# Fitting a nanobody to a polar surface of carbonic anhydrase

This site on carbonic anhydrase presents charged side chains and exposed backbone groups where loops meet strands and helices. Water already solvates such a surface well, so a binder has to replace the hydrogen bonds it displaces while accommodating charges of both signs.

Target sequence: MAEGKFATSVTCMDGRIQLPLAKWIKENYSVDYVDAITEPGVDKKVADNSDLESIKTKVGISINAHKSELIVVSGHYDCAGNPVSDEEHKSQIKKGVEVISSWNTGAKVIGVWVDDTWNVNVL

Starting nanobody (VHH) sequence: EVQLVESGGGLVQPGGSLTLSCAASGFTFSDYLMAWYRQAPGKKRELVAYINSKGSTLYMKSVKGRFTISRDNAKNSVYLQMNSLRAEDTAVYYCAAENRGINAEYWGQGTLVTVSS

Structure prediction before any mutation:
Amino acid sequence: MAEGKFATSVTCMDGRIQLPLAKWIKENYSVDYVDAITEPGVDKKVADNSDLESIKTKVGISINAHKSELIVVSGHYDCAGNPVSDEEHKSQIKKGVEVISSWNTGAKVIGVWVDDTWNVNVL
Amino acid sequence: EVQLVESGGGLVQPGGSLTLSCAASGFTFSDYLMAWYRQAPGKKRELVAYINSKGSTLYMKSVKGRFTISRDNAKNSVYLQMNSLRAEDTAVYYCAAENRGINAEYWGQGTLVTVSS
């Protein structure tokens, strides 16, 4: 069983955001590690609330095995898997927070936007 | 009618302590995640700490070790013990309750904490 405090990140697989996002989470919250659950264009997928069994299972592992108390749902600038406007991304991220919150994991769910300078912005 | 009423704010010197209280009514308190947020002038409201219905807690890194959130389900109350206060902790502090399973979110009116010489 892993030791330390974990957060759960539901994020696009895009390599450009992995380090900035994980660093931001660790710098802003009292957690030691960040579990990464990835799907291309994940903000759209979660917002659509369809075909989420794999994501939900992985979130469940992060919550139950690692005792994560924070889930961060993200979208990002220039996303090939979800090529929509920044404003539409932010709307999808907010909807995704509602969808994941409905799973009643006990963890706090927040949404973040990773912008064109790879800075993380809470929504 | 749902009410969240904060108390305990005030003026305190750096290094001092305050205890914030939030009395809740109008909902099944034990089913809700309770949180403290704060908003300093010109800044966005930020999560400070939360405590879920099972008593698990999370803190912002900047307050970890100085602030302690707790709840008393019998008194329908949530508390924030703030120790080793700094000027940057100056803000209006808000009590919040949420149950995302039923899409419920409630907020208090806020209580001002000023940390100044």

All structures and binding outcomes here are computed predictions, not experimental observations. Residues are numbered sequentially along each chain, without an antibody numbering scheme.

At the start, the binder's CDR2 lies against target K5, Y29, S30, E69, L70, G106 and K108. Framework Y37 and CDR3 E98 also engage target K108, while framework K61 and K64 rest along target E27 to S30. Each design is made from the best so far, the incumbent, and compared with it.

## N52Q+G101H

Predicted engagement of the target wanes with N52Q+G101H. In the incumbent, CDR2 N52 hydrogen-bonds to the backbone of target G106, and CDR3 G101 only grazes target N104. The variant cannot be placed reliably. A longer amide may overshoot its partner, or histidine may crowd the loop, but the effects cannot be separated.

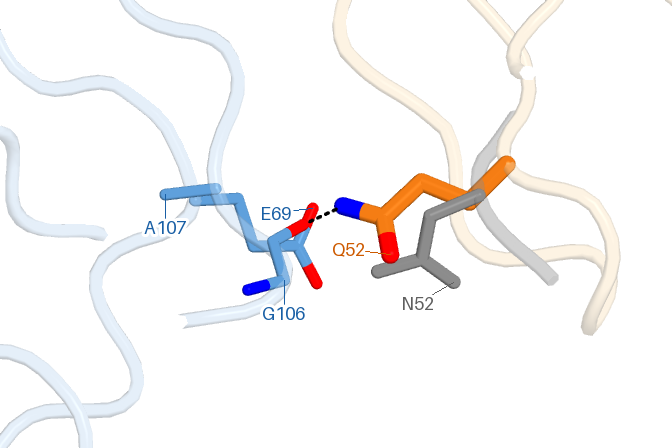
N52Q near target E69, G106 and A107, with the old side chain gray, the new one orange and target residues blue. Each close-up shows one of several predicted models, with close polar atoms joined by dashes; some don't hold up in repeat predictions, and the text doesn't count them.

## S56R

Here S56R is examined, and predicted binding is essentially unaffected. At this CDR2 position, serine and arginine both rest against target E69. Arginine brings a complementary charge but forms no salt bridge in this model, which may be why it adds little. The starting design remains the incumbent.

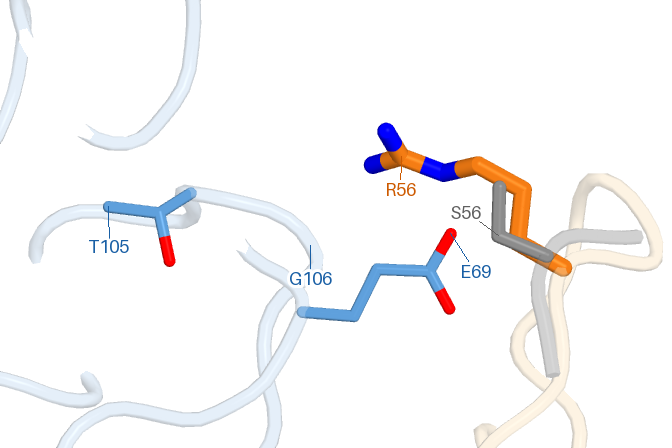
S56R with target E69, T105 and G106.

## Y59V

The Y59V variant is predicted to bind less strongly than the incumbent. CDR2 Y59 hydrogen-bonds to target S30 through its backbone, which valine could also do in principle, yet the variant has no dependable pose. The contacts do not explain the loss; perhaps the aromatic ring supports the local fold.

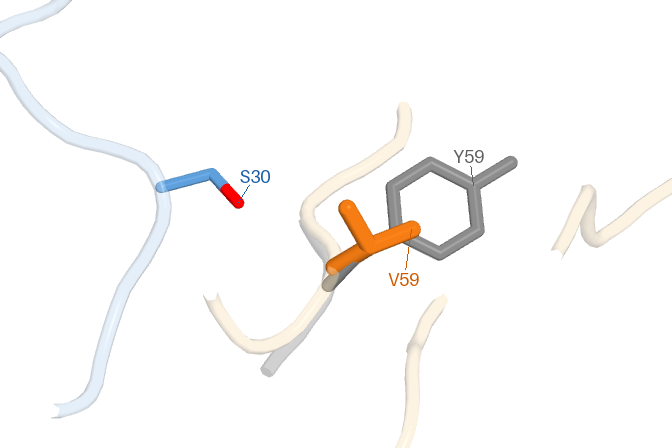
Y59V beside target S30.

## S56K+T57R

Modelled engagement weakens with S56K+T57R. Binder S56 originally contacts target E69, and the T57 backbone hydrogen-bonds to target K5. No trustworthy arrangement emerges for the variant. Adjacent positive side chains might be unwelcome near target K5 despite the acidic E69, though neither mutation is tested alone.

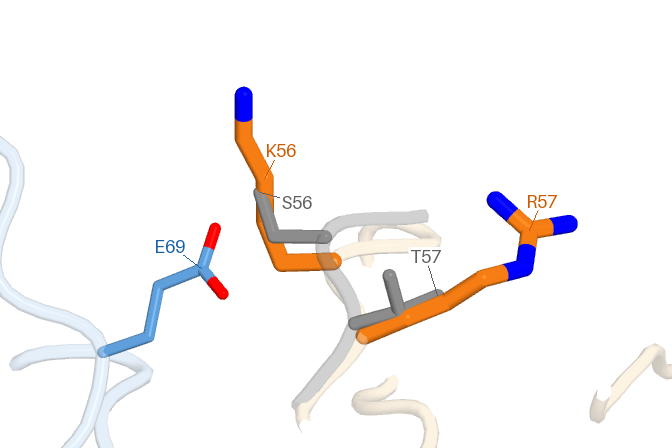
S56K+T57R beside target E69.

## Y50K+E98D

With Y50K+E98D, predicted binding is diminished. CDR2 Y50 lies against target E69 and K108 and hydrogen-bonds to the E69 backbone, while binder E98 forms a salt bridge with K108. The variant's placement is uncertain. Plausibly, adding a positive charge near target K108 while shortening its acidic partner makes that lysine harder to accommodate.

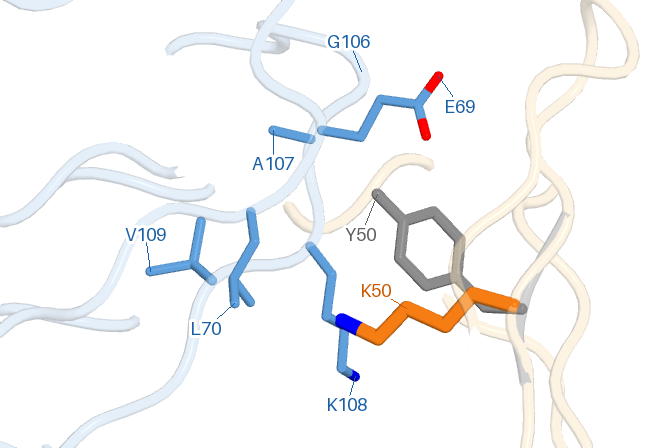
Y50K, laid onto the incumbent's pose, with target E69, L70, G106, A107, K108 and V109.

## R100Q+G101P

The R100Q+G101P variant is predicted to bind more strongly than the incumbent. CDR3 R100 touches target S101 but holds a positive charge close to target K108. Neutral Q100 instead lies against K108 and V109 and hydrogen-bonds to the V109 backbone. Binder P101 contacts target S101 and N104, where glycine only brushed N104, and CDR1 L33 gains contact with K108.

Relief of repulsion and a stiffer loop are both reasonable explanations. Both mutations are carried forward.

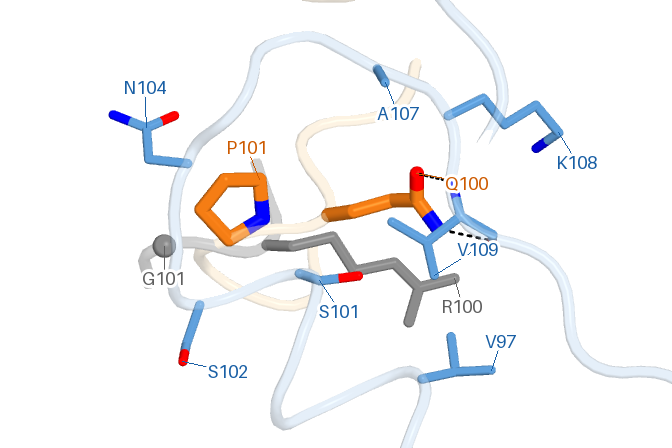
R100Q+G101P with target V97, S101, S102, N104, A107, K108 and V109.

## Q100V

Computed engagement falls sharply with Q100V. The incumbent's glutamine reaches target K108 and the backbone of V109, whereas the valine variant finds no convincing pose. Valine is also neutral, so removing the charge appears insufficient: this CDR3 position probably needs reach and a hydrogen-bonding tip as well.

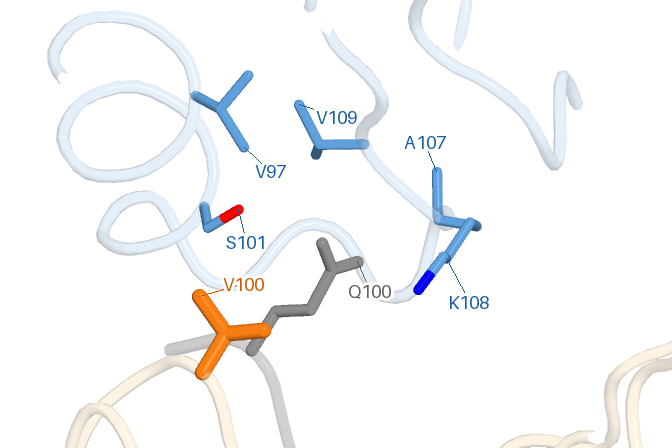
Q100V with target V97, S101, A107, K108 and V109.

## Y50P

Here Y50P is examined, and predicted binding is greatly enhanced. Proline keeps this CDR2 position against target K108 but gives up tyrosine's contacts with target E69. Binder Q100 moves its hydrogen bond from the backbone of target V109 to that of A107 and now touches S101. The bond between binder T57 and target K5 is lost.

These contacts alone do not explain so large a gain. A compact, rigid residue may let the surfaces settle together better. This design becomes the incumbent.

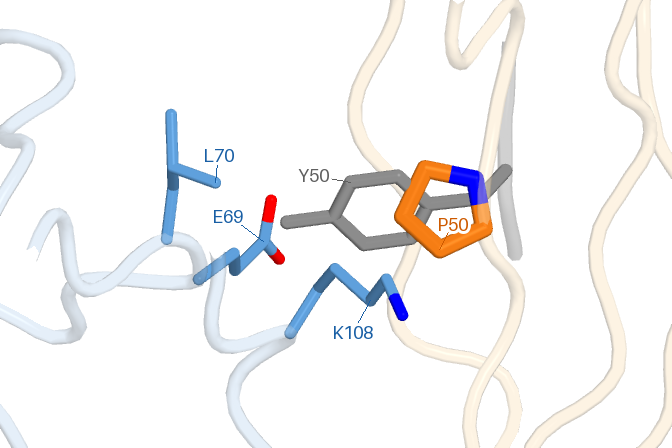
Y50P with target E69, L70 and K108.

## S56N+P101K

The S56N+P101K variant is expected to bind less strongly than the incumbent. Binder N56 rests against target E69 much as serine does, but K101 only skims target N104, where proline sits snugly. The visible loss is in CDR3, suggesting a role for proline's fit or rigidity, although S56N may contribute.

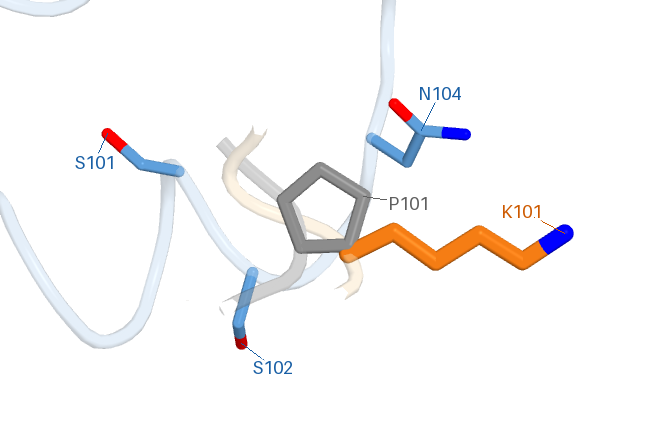
P101K with target S101, S102 and N104.

## S56R+I102T

Predicted engagement intensifies with S56R+I102T. Binder R56 keeps serine's contact with target E69 and this time adds a salt bridge. CDR3 position 102 has no persistent target contact as either residue, but its neighbors gain hydrogen bonds: Q100 to the backbone of target G106, and N103 to the backbone of target E98.

S56R alone makes little difference in the starting design, so the intervening mutations may position arginine better, or T102 may help indirectly through the loop's shape. Both mutations join the incumbent.

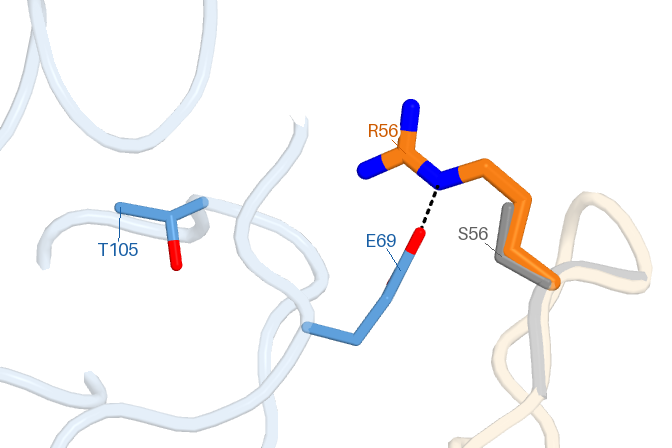
S56R with target E69 and T105.

## R56Y+P101T

With R56Y+P101T, modelled binding is greatly diminished. Binder Y56 still touches target E69 but, being uncharged, cannot keep the salt bridge. T101 makes only marginal contact with target N104, which binder Q100 now touches. Losing the charge pair and proline's close fit may both matter.

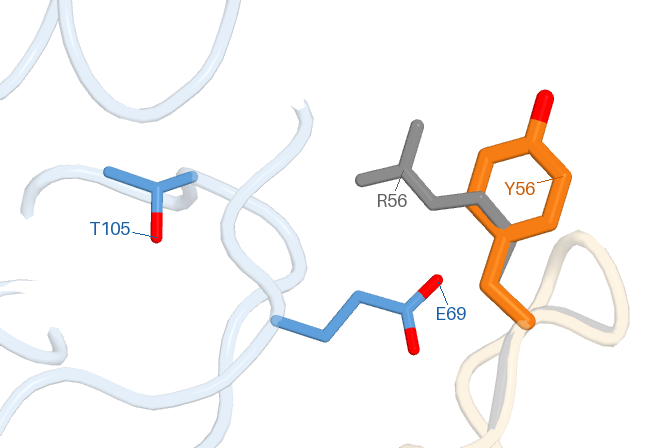
R56Y with target E69 and T105.

## N52T+T57H

The N52T+T57H variant is predicted to bind far less strongly than the incumbent. In the incumbent, N52 hydrogen-bonds to the backbone of target G106, and the T57 backbone again bonds to target K5. The new CDR2 residues lose these bonds, with T52 just brushing G106 and H57 brushing K5 and E69. New contact between binder L58 and target V31 does not compensate. Threonine may lack the reach of asparagine's amide.

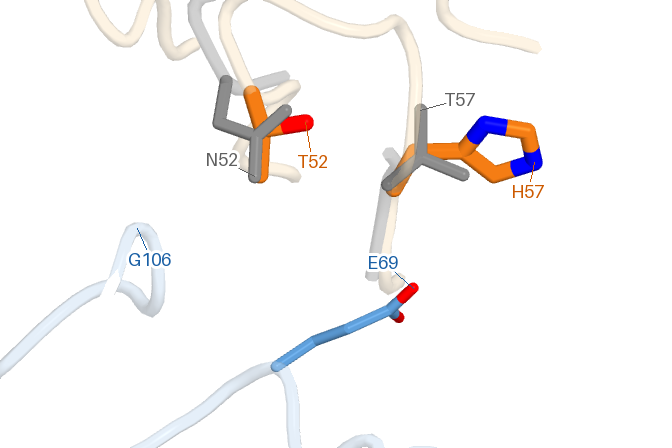
N52T+T57H with target E69 and G106.

## E98D

Computed engagement wanes with the binder mutation E98D. Both acids form a salt bridge from CDR3 to target K108, and binder Q100 even gains contact with target S101, so no lost interaction explains the result. The shorter aspartate may hold the bridge in a less favorable geometry.

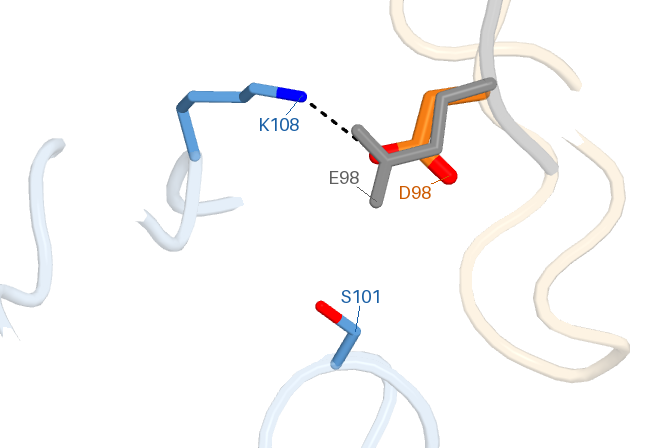
Binder E98D with target S101 and K108.

## R56K+N103K

Here R56K+N103K is examined, and predicted binding is much reduced. Binder K56 touches target E69 without arginine's salt bridge. In CDR3, K103 trades asparagine's hydrogen bond to the backbone of target E98 for a salt bridge with that residue, but also comes close to target K95. Repulsion and the lost interactions may together outweigh the new charge pair.

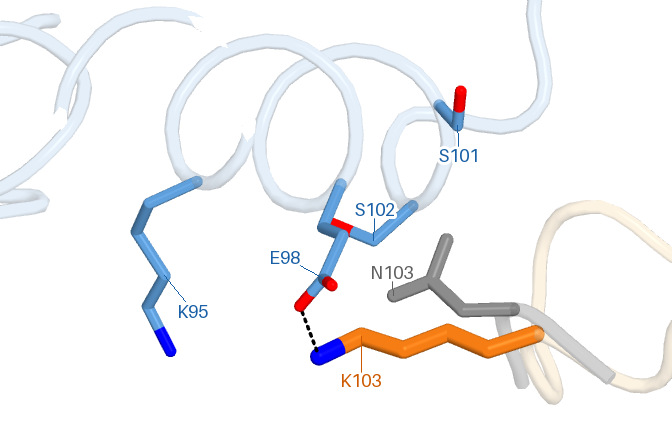
N103K with target K95, E98, S101 and S102.

## R56K+T57H

The R56K+T57H variant is predicted to bind about as strongly as the incumbent, which is retained. Binder K56 again contacts target E69 without a salt bridge. The backbone at binder position 57 now hydrogen-bonds to target E69 in place of K5, and framework L47 loses its backbone bond to target Y29.

This tolerance points toward N103K and N52T as the more damaging members of their pairs. The inference is tentative, since K56 and H57 may compensate for each other.

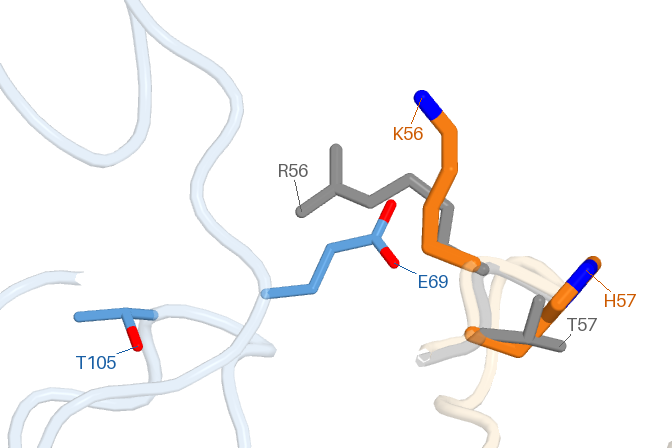
R56K+T57H with target E69 and T105.

## P50Y+Q100R

Modelled engagement drops steeply with P50Y+Q100R, which restores the starting residues at these positions. Binder Y50 makes broader contact than proline, including hydrogen bonds to the backbone of target E69, G106 and K108. R100, however, touches target S101 and loses glutamine's bonds to the G106 and A107 backbone. Framework L47 parts from target Y29, and framework K64 approaches the like-charged target K5. Richer contact at one position evidently need not improve the whole interface.

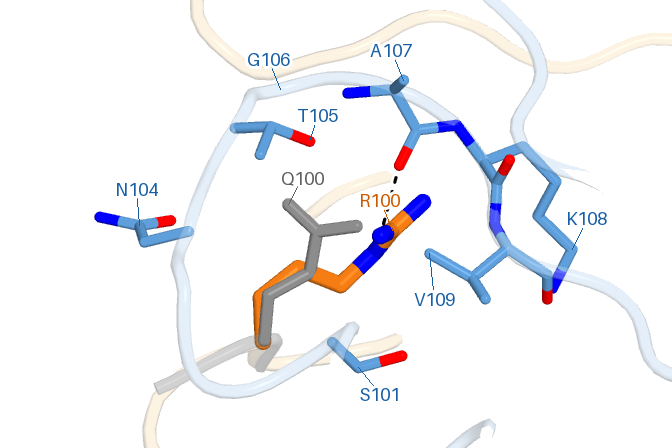
Q100R with target S101, N104, T105, G106, A107, K108 and V109.

## Q100T

With Q100T, predicted binding is severely diminished. Threonine touches target S101 and hydrogen-bonds to N104, and binder R56 gains a bond to the backbone of target K67, but glutamine's bonds to the target G106 and A107 backbone disappear. Together with Q100V, this suggests that a short, branched side chain cannot span the gap, whether polar or not.

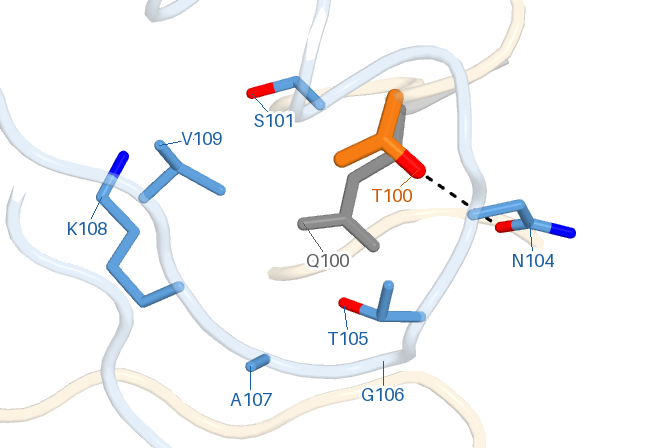
Q100T with target S101, N104, T105, G106, A107, K108 and V109.

## Y50P+S56R+R100Q+G101P+I102T

The best design overall is the incumbent established by S56R+I102T, which also carries Y50P, R100Q and G101P. It is predicted to bind far better than the start, and its interface is modelled with confidence.

Final sequence: EVQLVESGGGLVQPGGSLTLSCAASGFTFSDYLMAWYRQAPGKKRELVAPINSKGRTLYMKSVKGRFTISRDNAKNSVYLQMNSLRAEDTAVYYCAAENQPTNAEYWGQGTLVTVSS

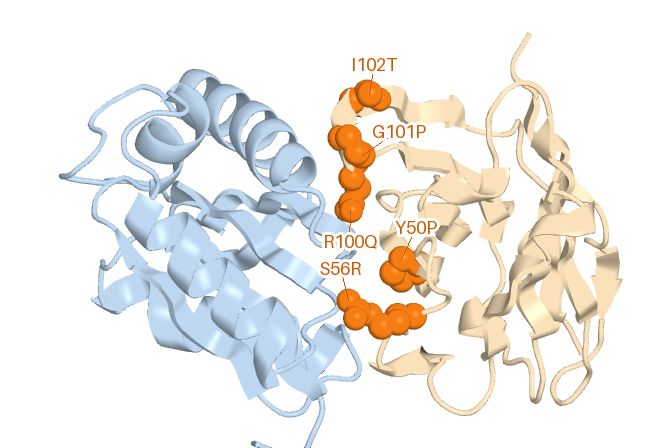
The final complex, with the target pale blue, the binder pale orange and side chains that differ from the start as orange spheres.

## What this target wants from a binder

The predictions favor surrounding target K108 with nonpolar contact from binder L33, L47 and P50, a hydrogen bond from Y37 and a salt bridge from E98. Single mutations give the clearest preferences: proline over tyrosine at binder position 50, glutamate over aspartate at 98, and glutamine over valine or threonine at 100, where it bonds to the backbone of target G106 and A107.

They also favor hydrogen bonds to the target backbone elsewhere: binder N52 to target G106, N103 to target E98, and the main chains of Y59 and K61 to target S30 and N28. Tyrosine is preferred to valine at binder position 59. Proline at 101 suits target N104, and arginine at 56 suits target E69, although lysine serves about as well alongside H57. The preferences at 52, 56, 101 and 103 rest on paired mutations, as does any benefit of T102.

The models argue against short, branched residues at binder position 100, added positive charge near target K108 or K95, and trading a bond to the target backbone for a new surface charge pair.